# Nanobody variants against C-X-C motif chemokine 3-like

The target is C-X-C motif chemokine 3-like from Chondrichthyes.

Target sequence: MNCKLQIATLLALILVCAHFPEASAVPRCLCLNFIERVPKKFVKDFLIIPKSSHCTKTQIILTISKGSRVMEACLNSELDQGMELITCWNRINHDIGRKEECIRPRRTRTPK

Starting nanobody, numbered sequentially along the chain: EVQLVESGGGLVQPGGSLRLSCAASRFSIELHNMYWVRQAPGKGLEWVSEIDPEDDEAKYPDSVKGRFTISRDNAKNTLYLQMNSLRPEDTAVYYCAASRGFVKGPPSLGNIGYRGQGTLVTVSS

Predicted complex (target, then binder):
Amino acid sequence: MNCKLQIATLLALILVCAHFPEASAVPRCLCLNFIERVPKKFVKDFLIIPKSSHCTKTQIILTISKGSRVMEACLNSELDQGMELITCWNRINHDIGRKEECIRPRRTRTPK
Amino acid sequence: EVQLVESGGGLVQPGGSLRLSCAASRFSIELHNMYWVRQAPGKGLEWVSEIDPEDDEAKYPDSVKGRFTISRDNAKNTLYLQMNSLRPEDTAVYYCAASRGFVKGPPSLGNIGYRGQGTLVTVSS
Repeated sequence: MNCKLQIATLLALILVCAHFPEASAVPRCLCLNFIERVPKKFVKDFLIIPKSSHCTKTQIILTISKGSRVMEACLNSELDQGMELITCWNRINHDIGRKEECIRPRRTRTPK
Repeated sequence: EVQLVESGGGLVQPGGSLRLSCAASRFSIELHNMYWVRQAPGKGLEWVSEIDPEDDEAKYPDSVKGRFTISRDNAKNTLYLQMNSLRPEDTAVYYCAASRGFVKGPPSLGNIGYRGQGTLVTVSS
């Protein structure tokens, strides 16, 4: 945003941007690339960020531990694993202490 | 922006060897099923190697089994293809490809998320 110096009232807010960076600080999605599935044994945590005016998809950021490495990756929120995770997260009313139930849900014994 | 950049292609005589490299950026190859695929002149894409991110199991079609070896260096985020005992029919553009995560199986439109620009391998006398 580029602005010219003006007097420090409403006009200054409109016209004074000379010291602001030209580079846009445009809000962006945190997730630019997605994976479809991650084996649950590697998933350590998740963060679900709801849709917004800047990101039209729900963002799921997984914390993944594999071997000695810890990484973050974005899970596709529109495929099976992602939808199940969102559904579970909503079912537990976003209770942080219950996240493990969503990462490693107990399987039913009834055939599907 | 996700990038896969292949290198190491060139001209080699029959019976020779080449090692291809694929440097990945903006994603971790260790979270993806990774492939080498090739396209010979006038042909479609052919899968030539796959490495599974879960157990690092490598798979090859009969056409290259015993001659080609896929590997990865997770610290360098780089995939390799060692090609030995090269034949003229191995002449092709070789591409590094990644599935959309832990999705396995032969590469297809449904399971490939990223592909590089390719590196040309010519096996000729």

All structures and effects on binding described here are computed predictions, not measurements.

## 1. E30A + G110P

In the starting design, the first baseline, binder Glu30 in CDR1 lies against target Arg69 and Met71 and forms a salt bridge with the arginine. Gly110 in CDR3 has no lasting target contact. The pair of mutations is predicted to destabilize the complex severely, and the variant cannot be placed reliably on the target. Alanine removes a charge and proline restricts the backbone, so either could be responsible.

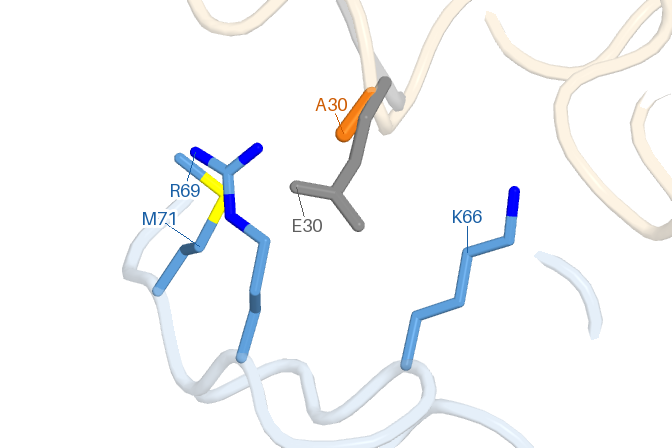
E30A near target Lys66, Arg69 and Met71, with the old side chain in gray, the new one in orange and target residues in blue. In every panel, a dashed line is a polar contact in that particular model; the discussion ignores those that don't recur across predictions.

## 2. E30Y + E54L

Both replaced glutamates form salt bridges: binder Glu30 with target Arg69, and Glu54 in CDR2 with target Lys41. Glu54 also touches target Pro39 and Phe42. Predicted affinity is far lower, and no dependable binding geometry emerges. Losing both charge pairs is a plausible cause, although their effects cannot be separated here.

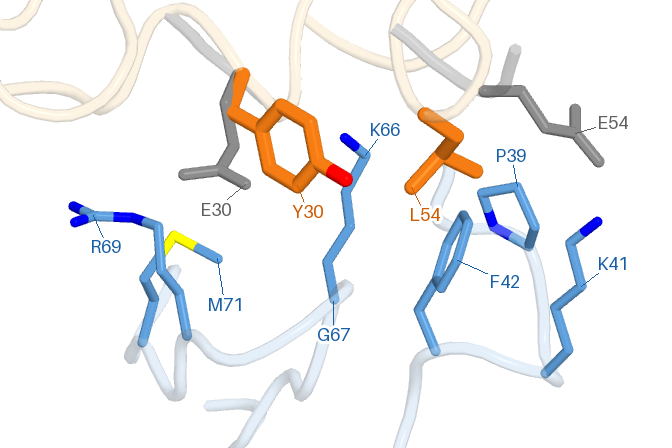
E30Y + E54L laid onto the baseline's pose, with target Pro39, Lys41, Phe42, Lys66, Arg69 and Met71.

## 3. L31F + F102V

Binder Leu31 in CDR1 rests on target Ile64 and Met71, while Phe102 in CDR3 covers target Val38, Pro39 and Phe42. With both replaced, the modelled interaction gets much weaker, and the nanobody's placement is uncertain. Both positions remain hydrophobic, which suggests that size and shape matter at one or both.

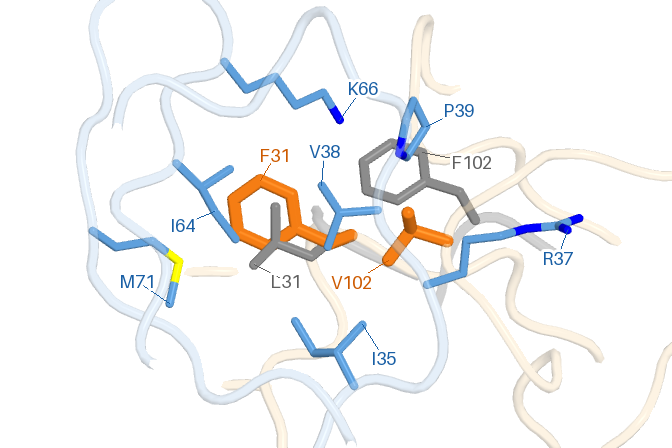
L31F + F102V among target Ile35, Val38, Pro39, Ile64 and Met71.

## 4. S28H

Binder Ser28 in CDR1 only grazes target Met71. Histidine here is predicted to stabilize the complex, and this variant becomes the baseline. His28 lies against Met71, probably because its ring reaches a surface that serine is too short to cover. Elsewhere, binder His32 gains contact with target Ile35, and binder Val103 leaves target Glu36.

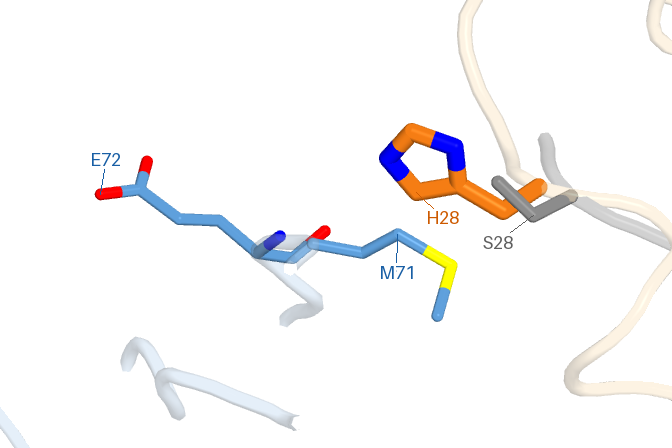
S28H beside target Met71 and Glu72.

## 5. P53W

Binder Pro53 in CDR2 hydrogen-bonds through its backbone to target Lys66. Predicted affinity is much lower with tryptophan. Trp53 keeps that bond and spreads over target Val38, Pro39, Phe42 and Lys66, but binder Phe102 loses Val38 and Phe42, and binder His32 loses target Ile35. The large ring appears to compete with CDR3 for the same patch.

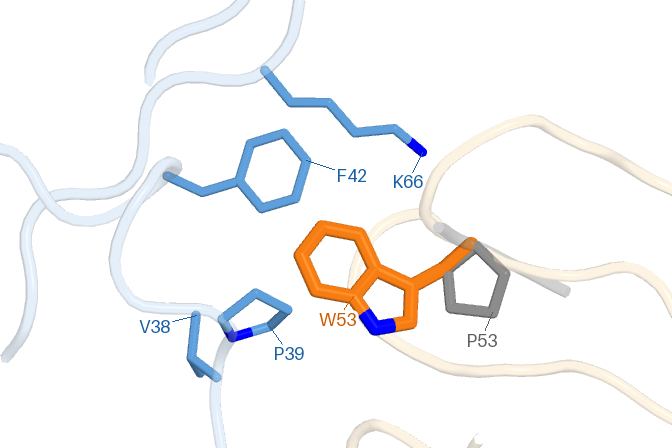
P53W with target Val38, Pro39, Phe42 and Lys66.

## 6. E30Q

This mutation keeps the approximate shape of binder Glu30 while removing the charge that pairs with target Arg69. The modelled interaction gets far weaker. Gln30 still touches target Met71, hydrogen-bonds to Arg69 and contacts target Lys66, including a hydrogen bond to its backbone. Neutral hydrogen bonds seem a poor substitute for the salt bridge, which may also account for part of the loss in variants 1 and 2.

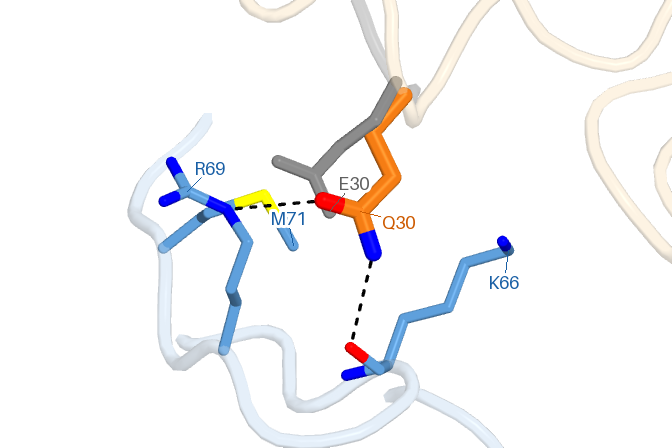
E30Q with target Lys66, Arg69 and Met71.

## 7. E54W

In the baseline, binder Glu54 touches target Phe42 and forms a salt bridge with target Lys41. Tryptophan is predicted to destabilize the complex. The nanobody shifts, with Trp54 lying on target Val38, Pro39, Phe42 and Lys66 and hydrogen-bonding to the backbone of target Arg37. Binder Phe102 loses Val38 and Pro39, and binder Arg100 no longer rests against target Glu36. The lost charge and disturbed CDR3 contacts probably outweigh the new packing.

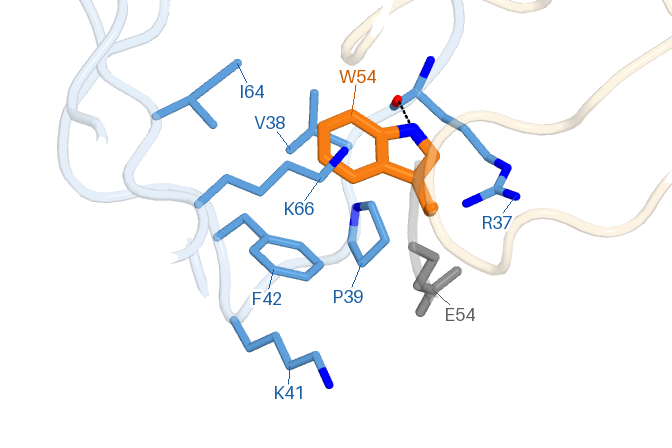
E54W among target Arg37, Val38, Pro39, Lys41, Phe42 and Lys66.

## 8. E54Q

Binder Glu54, the partner of target Lys41, now becomes a neutral residue of similar size. Predicted affinity is lower. Gln54 touches only target Pro39, giving up Lys41 and Phe42. Since added bulk cannot explain this result, the position likely prefers a negative charge.

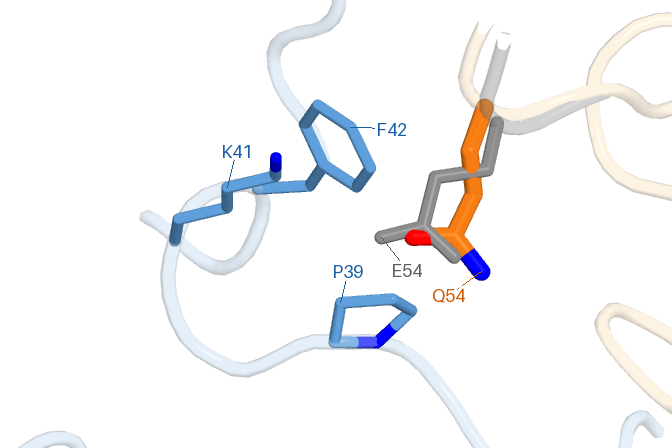
E54Q near target Pro39, Lys41 and Phe42.

## 9. H28S + G110S

Binder His28, which lies against target Met71, returns to serine, and Gly110, which has no regular target contact, also becomes serine. The modelled interaction gets stronger, making this the baseline.

Ser28 hardly reaches Met71, and Ser110 makes no lasting contact. Binder Asp56 gains a salt bridge with target Lys66, and the backbones of binder Glu30 and Glu54 hydrogen-bond to target Lys66 and Lys41, respectively. Glu54 loses its salt bridge and its contact with target Phe42, and binder Val2 leaves target Asn33. This variant differs from the start only by G110S, so that mutation is favorable, perhaps through an indirect effect on CDR3 conformation.

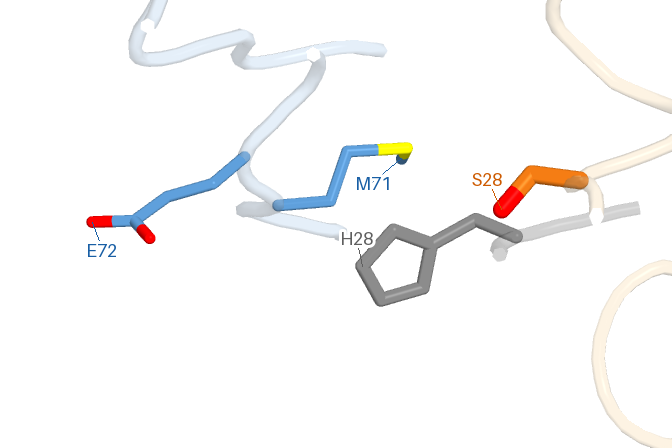
H28S beside target Met71 and Glu72.

## 10. F102W

Binder Phe102 now lies along target Arg37, Val38 and Pro39, with a backbone-to-backbone hydrogen bond to Arg37. Predicted affinity is higher with tryptophan, and the mutation is carried forward. Trp102 keeps the same partners, while binder Glu54 regains its salt bridge with target Lys41. The broader ring may cover this stretch of the target more fully.

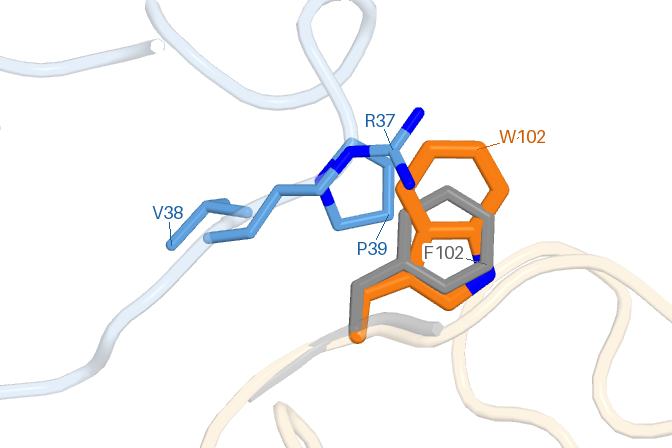
F102W against target Arg37, Val38 and Pro39.

## 11. S28H + K104P

Binder Ser28 has only glancing contact with target Met71, as does Lys104 in CDR3 with target Arg37. Together the mutations are predicted to stabilize the complex, and both enter the baseline. His28 rests on Met71 and hydrogen-bonds to the backbone of target Glu72, while Pro104 settles against Arg37. Proline may stiffen the loop, and it removes a positive charge near an arginine. Its own contribution is unknown, however, since only S28H has been tested alone.

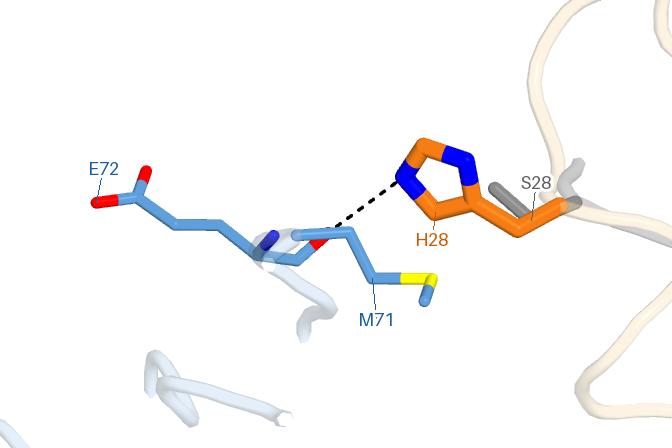
S28H with target Met71 and Glu72.

## 12. R26T + P53L

Binder Arg26 in CDR1 just brushes target Asn33, and the backbone of binder Pro53 bonds to target Lys66. The modelled interaction gets much weaker. Thr26 makes a backbone hydrogen bond to Asn33, and Leu53 keeps the Lys66 bond while reaching target Pro39 and Phe42. However, binder His28 loses its bond to target Glu72, and binder Leu31 and His32 both leave target Ile35. Variant 5 makes the proline replacement the likelier cause, but R26T may contribute.

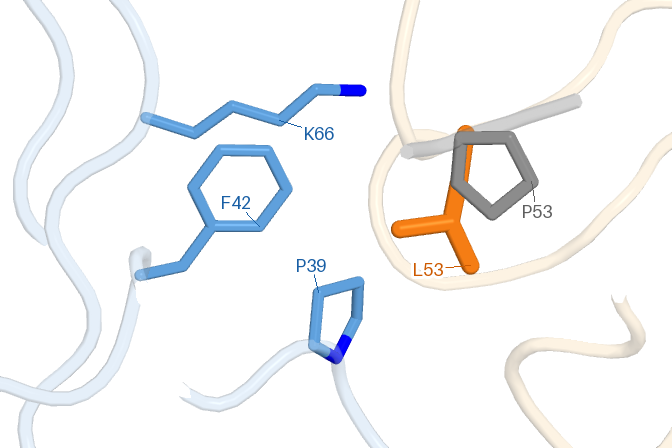
P53L near target Pro39, Phe42 and Lys66.

## 13. E54D

Binder Glu54 touches target Pro39 and holds target Lys41 through packing, a salt bridge and a backbone hydrogen bond. Shortening it to aspartate leaves predicted affinity about the same, and the baseline keeps glutamate. Asp54 retains all of these except the packing against Lys41. Alongside variants 7 and 8, this suggests that charge matters more here than length.

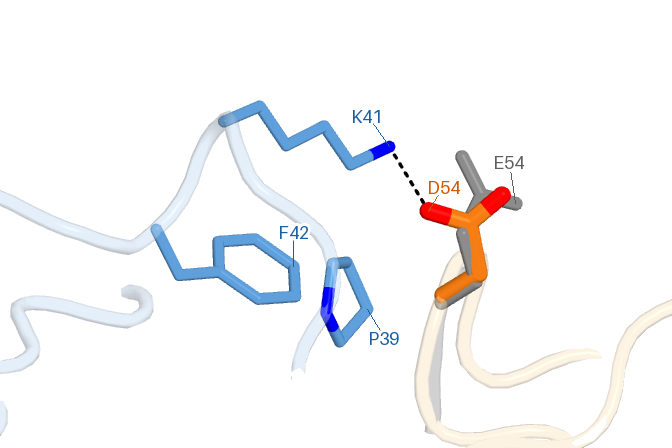
E54D with target Pro39, Lys41 and Phe42.

## 14. R100G

Binder Arg100 in CDR3 leans on target Glu36, and their backbones share a hydrogen bond. The modelled interaction is essentially unchanged with glycine, so the baseline stands. Gly100 keeps the hydrogen bond but not the packing, and binder Pro104 loses contact with target Arg37. The backbone seems to supply most of this position's contribution.

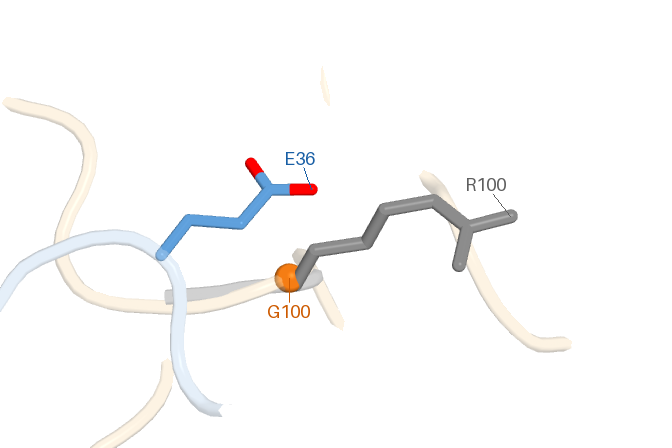
R100G beside target Glu36.

## 15. H28Y + W102Y

Tyrosine replaces both binder His28, which contacts target Met71 and Glu72, and binder Trp102, which lies on target Arg37 and Pro39. Predicted affinity stays roughly level, and neither mutation is kept. Tyr28 covers Met71 without the Glu72 bond. Tyr102 preserves the tryptophan's contacts and adds target Val38, while binder Pro104 leaves Arg37. Both positions appear to accept another aromatic ring, though opposing effects could be cancelling.

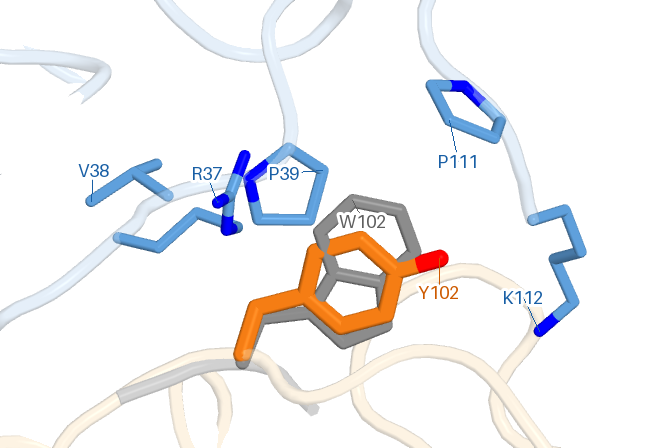
W102Y with target Arg37, Val38, Pro39, Pro111 and Lys112.

## 16. R100D

This mutation reverses the charge of binder Arg100, next to target Glu36. It is predicted to destabilize the complex. Asp100 keeps the backbone hydrogen bond and the packing but brings two negative charges close together, and binder His28 loses its bond to target Glu72. Because glycine is tolerated, repulsion is a likelier explanation than the absence of arginine.

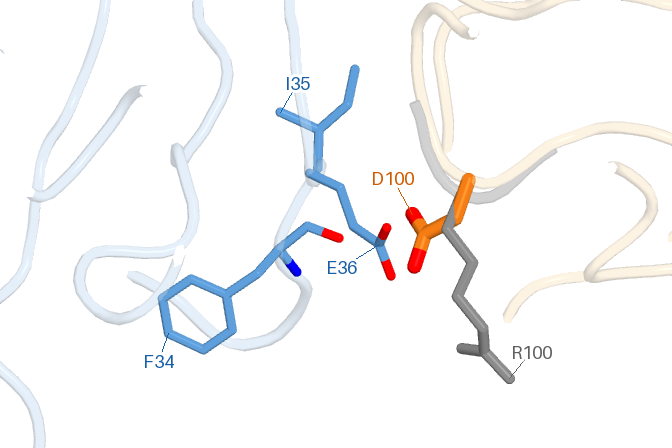
R100D near target Phe34, Ile35 and Glu36.

## 17. G101A

Binder Gly101 in CDR3 skims target Ile35, Glu36 and Arg37. With a methyl group added, the modelled interaction gets weaker. Ala101 presses against Glu36 and Arg37, and binder Trp102 gains a hydrogen bond to Arg37, but binder Leu31 loses Ile35 and binder Pro104 loses Arg37. Glycine's small size or backbone freedom may let the neighboring residues sit properly.

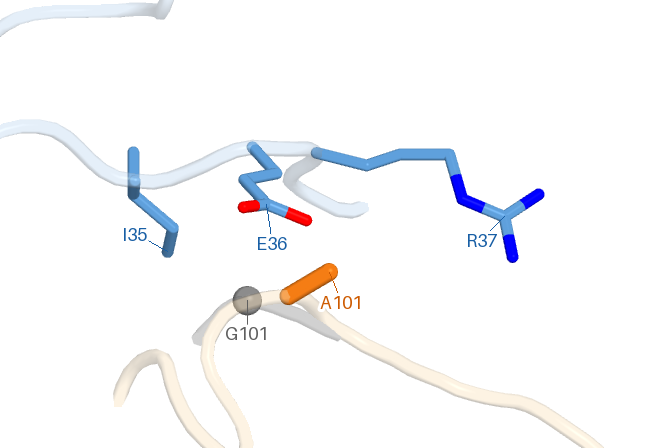
G101A alongside target Ile35, Glu36 and Arg37.

## Final design

Variant 11 is the best overall. It carries S28H + F102W + K104P + G110S relative to the start, its predicted affinity is far higher, and its interface is modelled with confidence.

Final sequence: EVQLVESGGGLVQPGGSLRLSCAASRFHIELHNMYWVRQAPGKGLEWVSEIDPEDDEAKYPDSVKGRFTISRDNAKNTLYLQMNSLRPEDTAVYYCAASRGWVPGPPSLSNIGYRGQGTLVTVSS

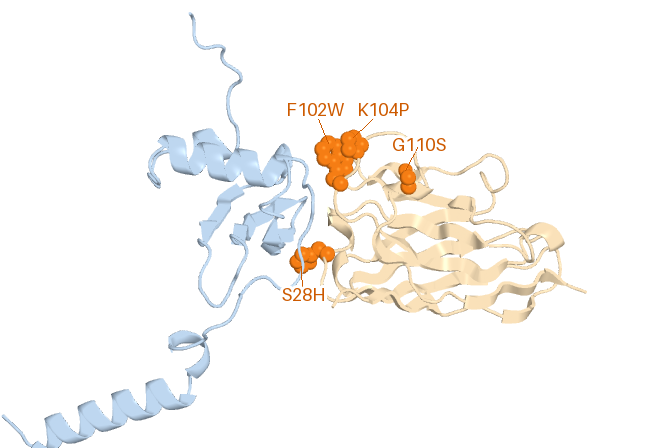
The whole final complex, with the target in pale blue, the binder in pale orange and side chains that differ from the start as orange spheres.

## What this target wants from a binder

The predictions favor acidic residues facing the target's basic side chains. Binder Glu30 opposite target Arg69 is the clearest case, since even glutamine is very costly. Binder position 54 accepts glutamate or aspartate opposite target Lys41. Binder Asp56 pairs with target Lys66, though no variant tests it.

They also favor aromatic rings at binder position 28, over target Met71, and at position 102, along target Arg37 to Pro39, where tryptophan does better than phenylalanine. Binder Leu31 adds hydrophobic contact with target Ile35, Ile64 and Met71. CDR3 pairs its backbone with target Glu36 and Arg37 through positions 100 and 102, with glycine preferred between them. Binder Ser110 appears to help indirectly, and Pro104 fits against target Arg37.

The changes to avoid are neutralizing binder positions 30 or 54, placing an acid at 100, enlarging Gly101 and replacing Pro53 with a bulky hydrophobic residue. Large hydrophobic side chains in CDR2 gain contacts of their own, but they cost contacts in the other loops, and predicted affinity falls.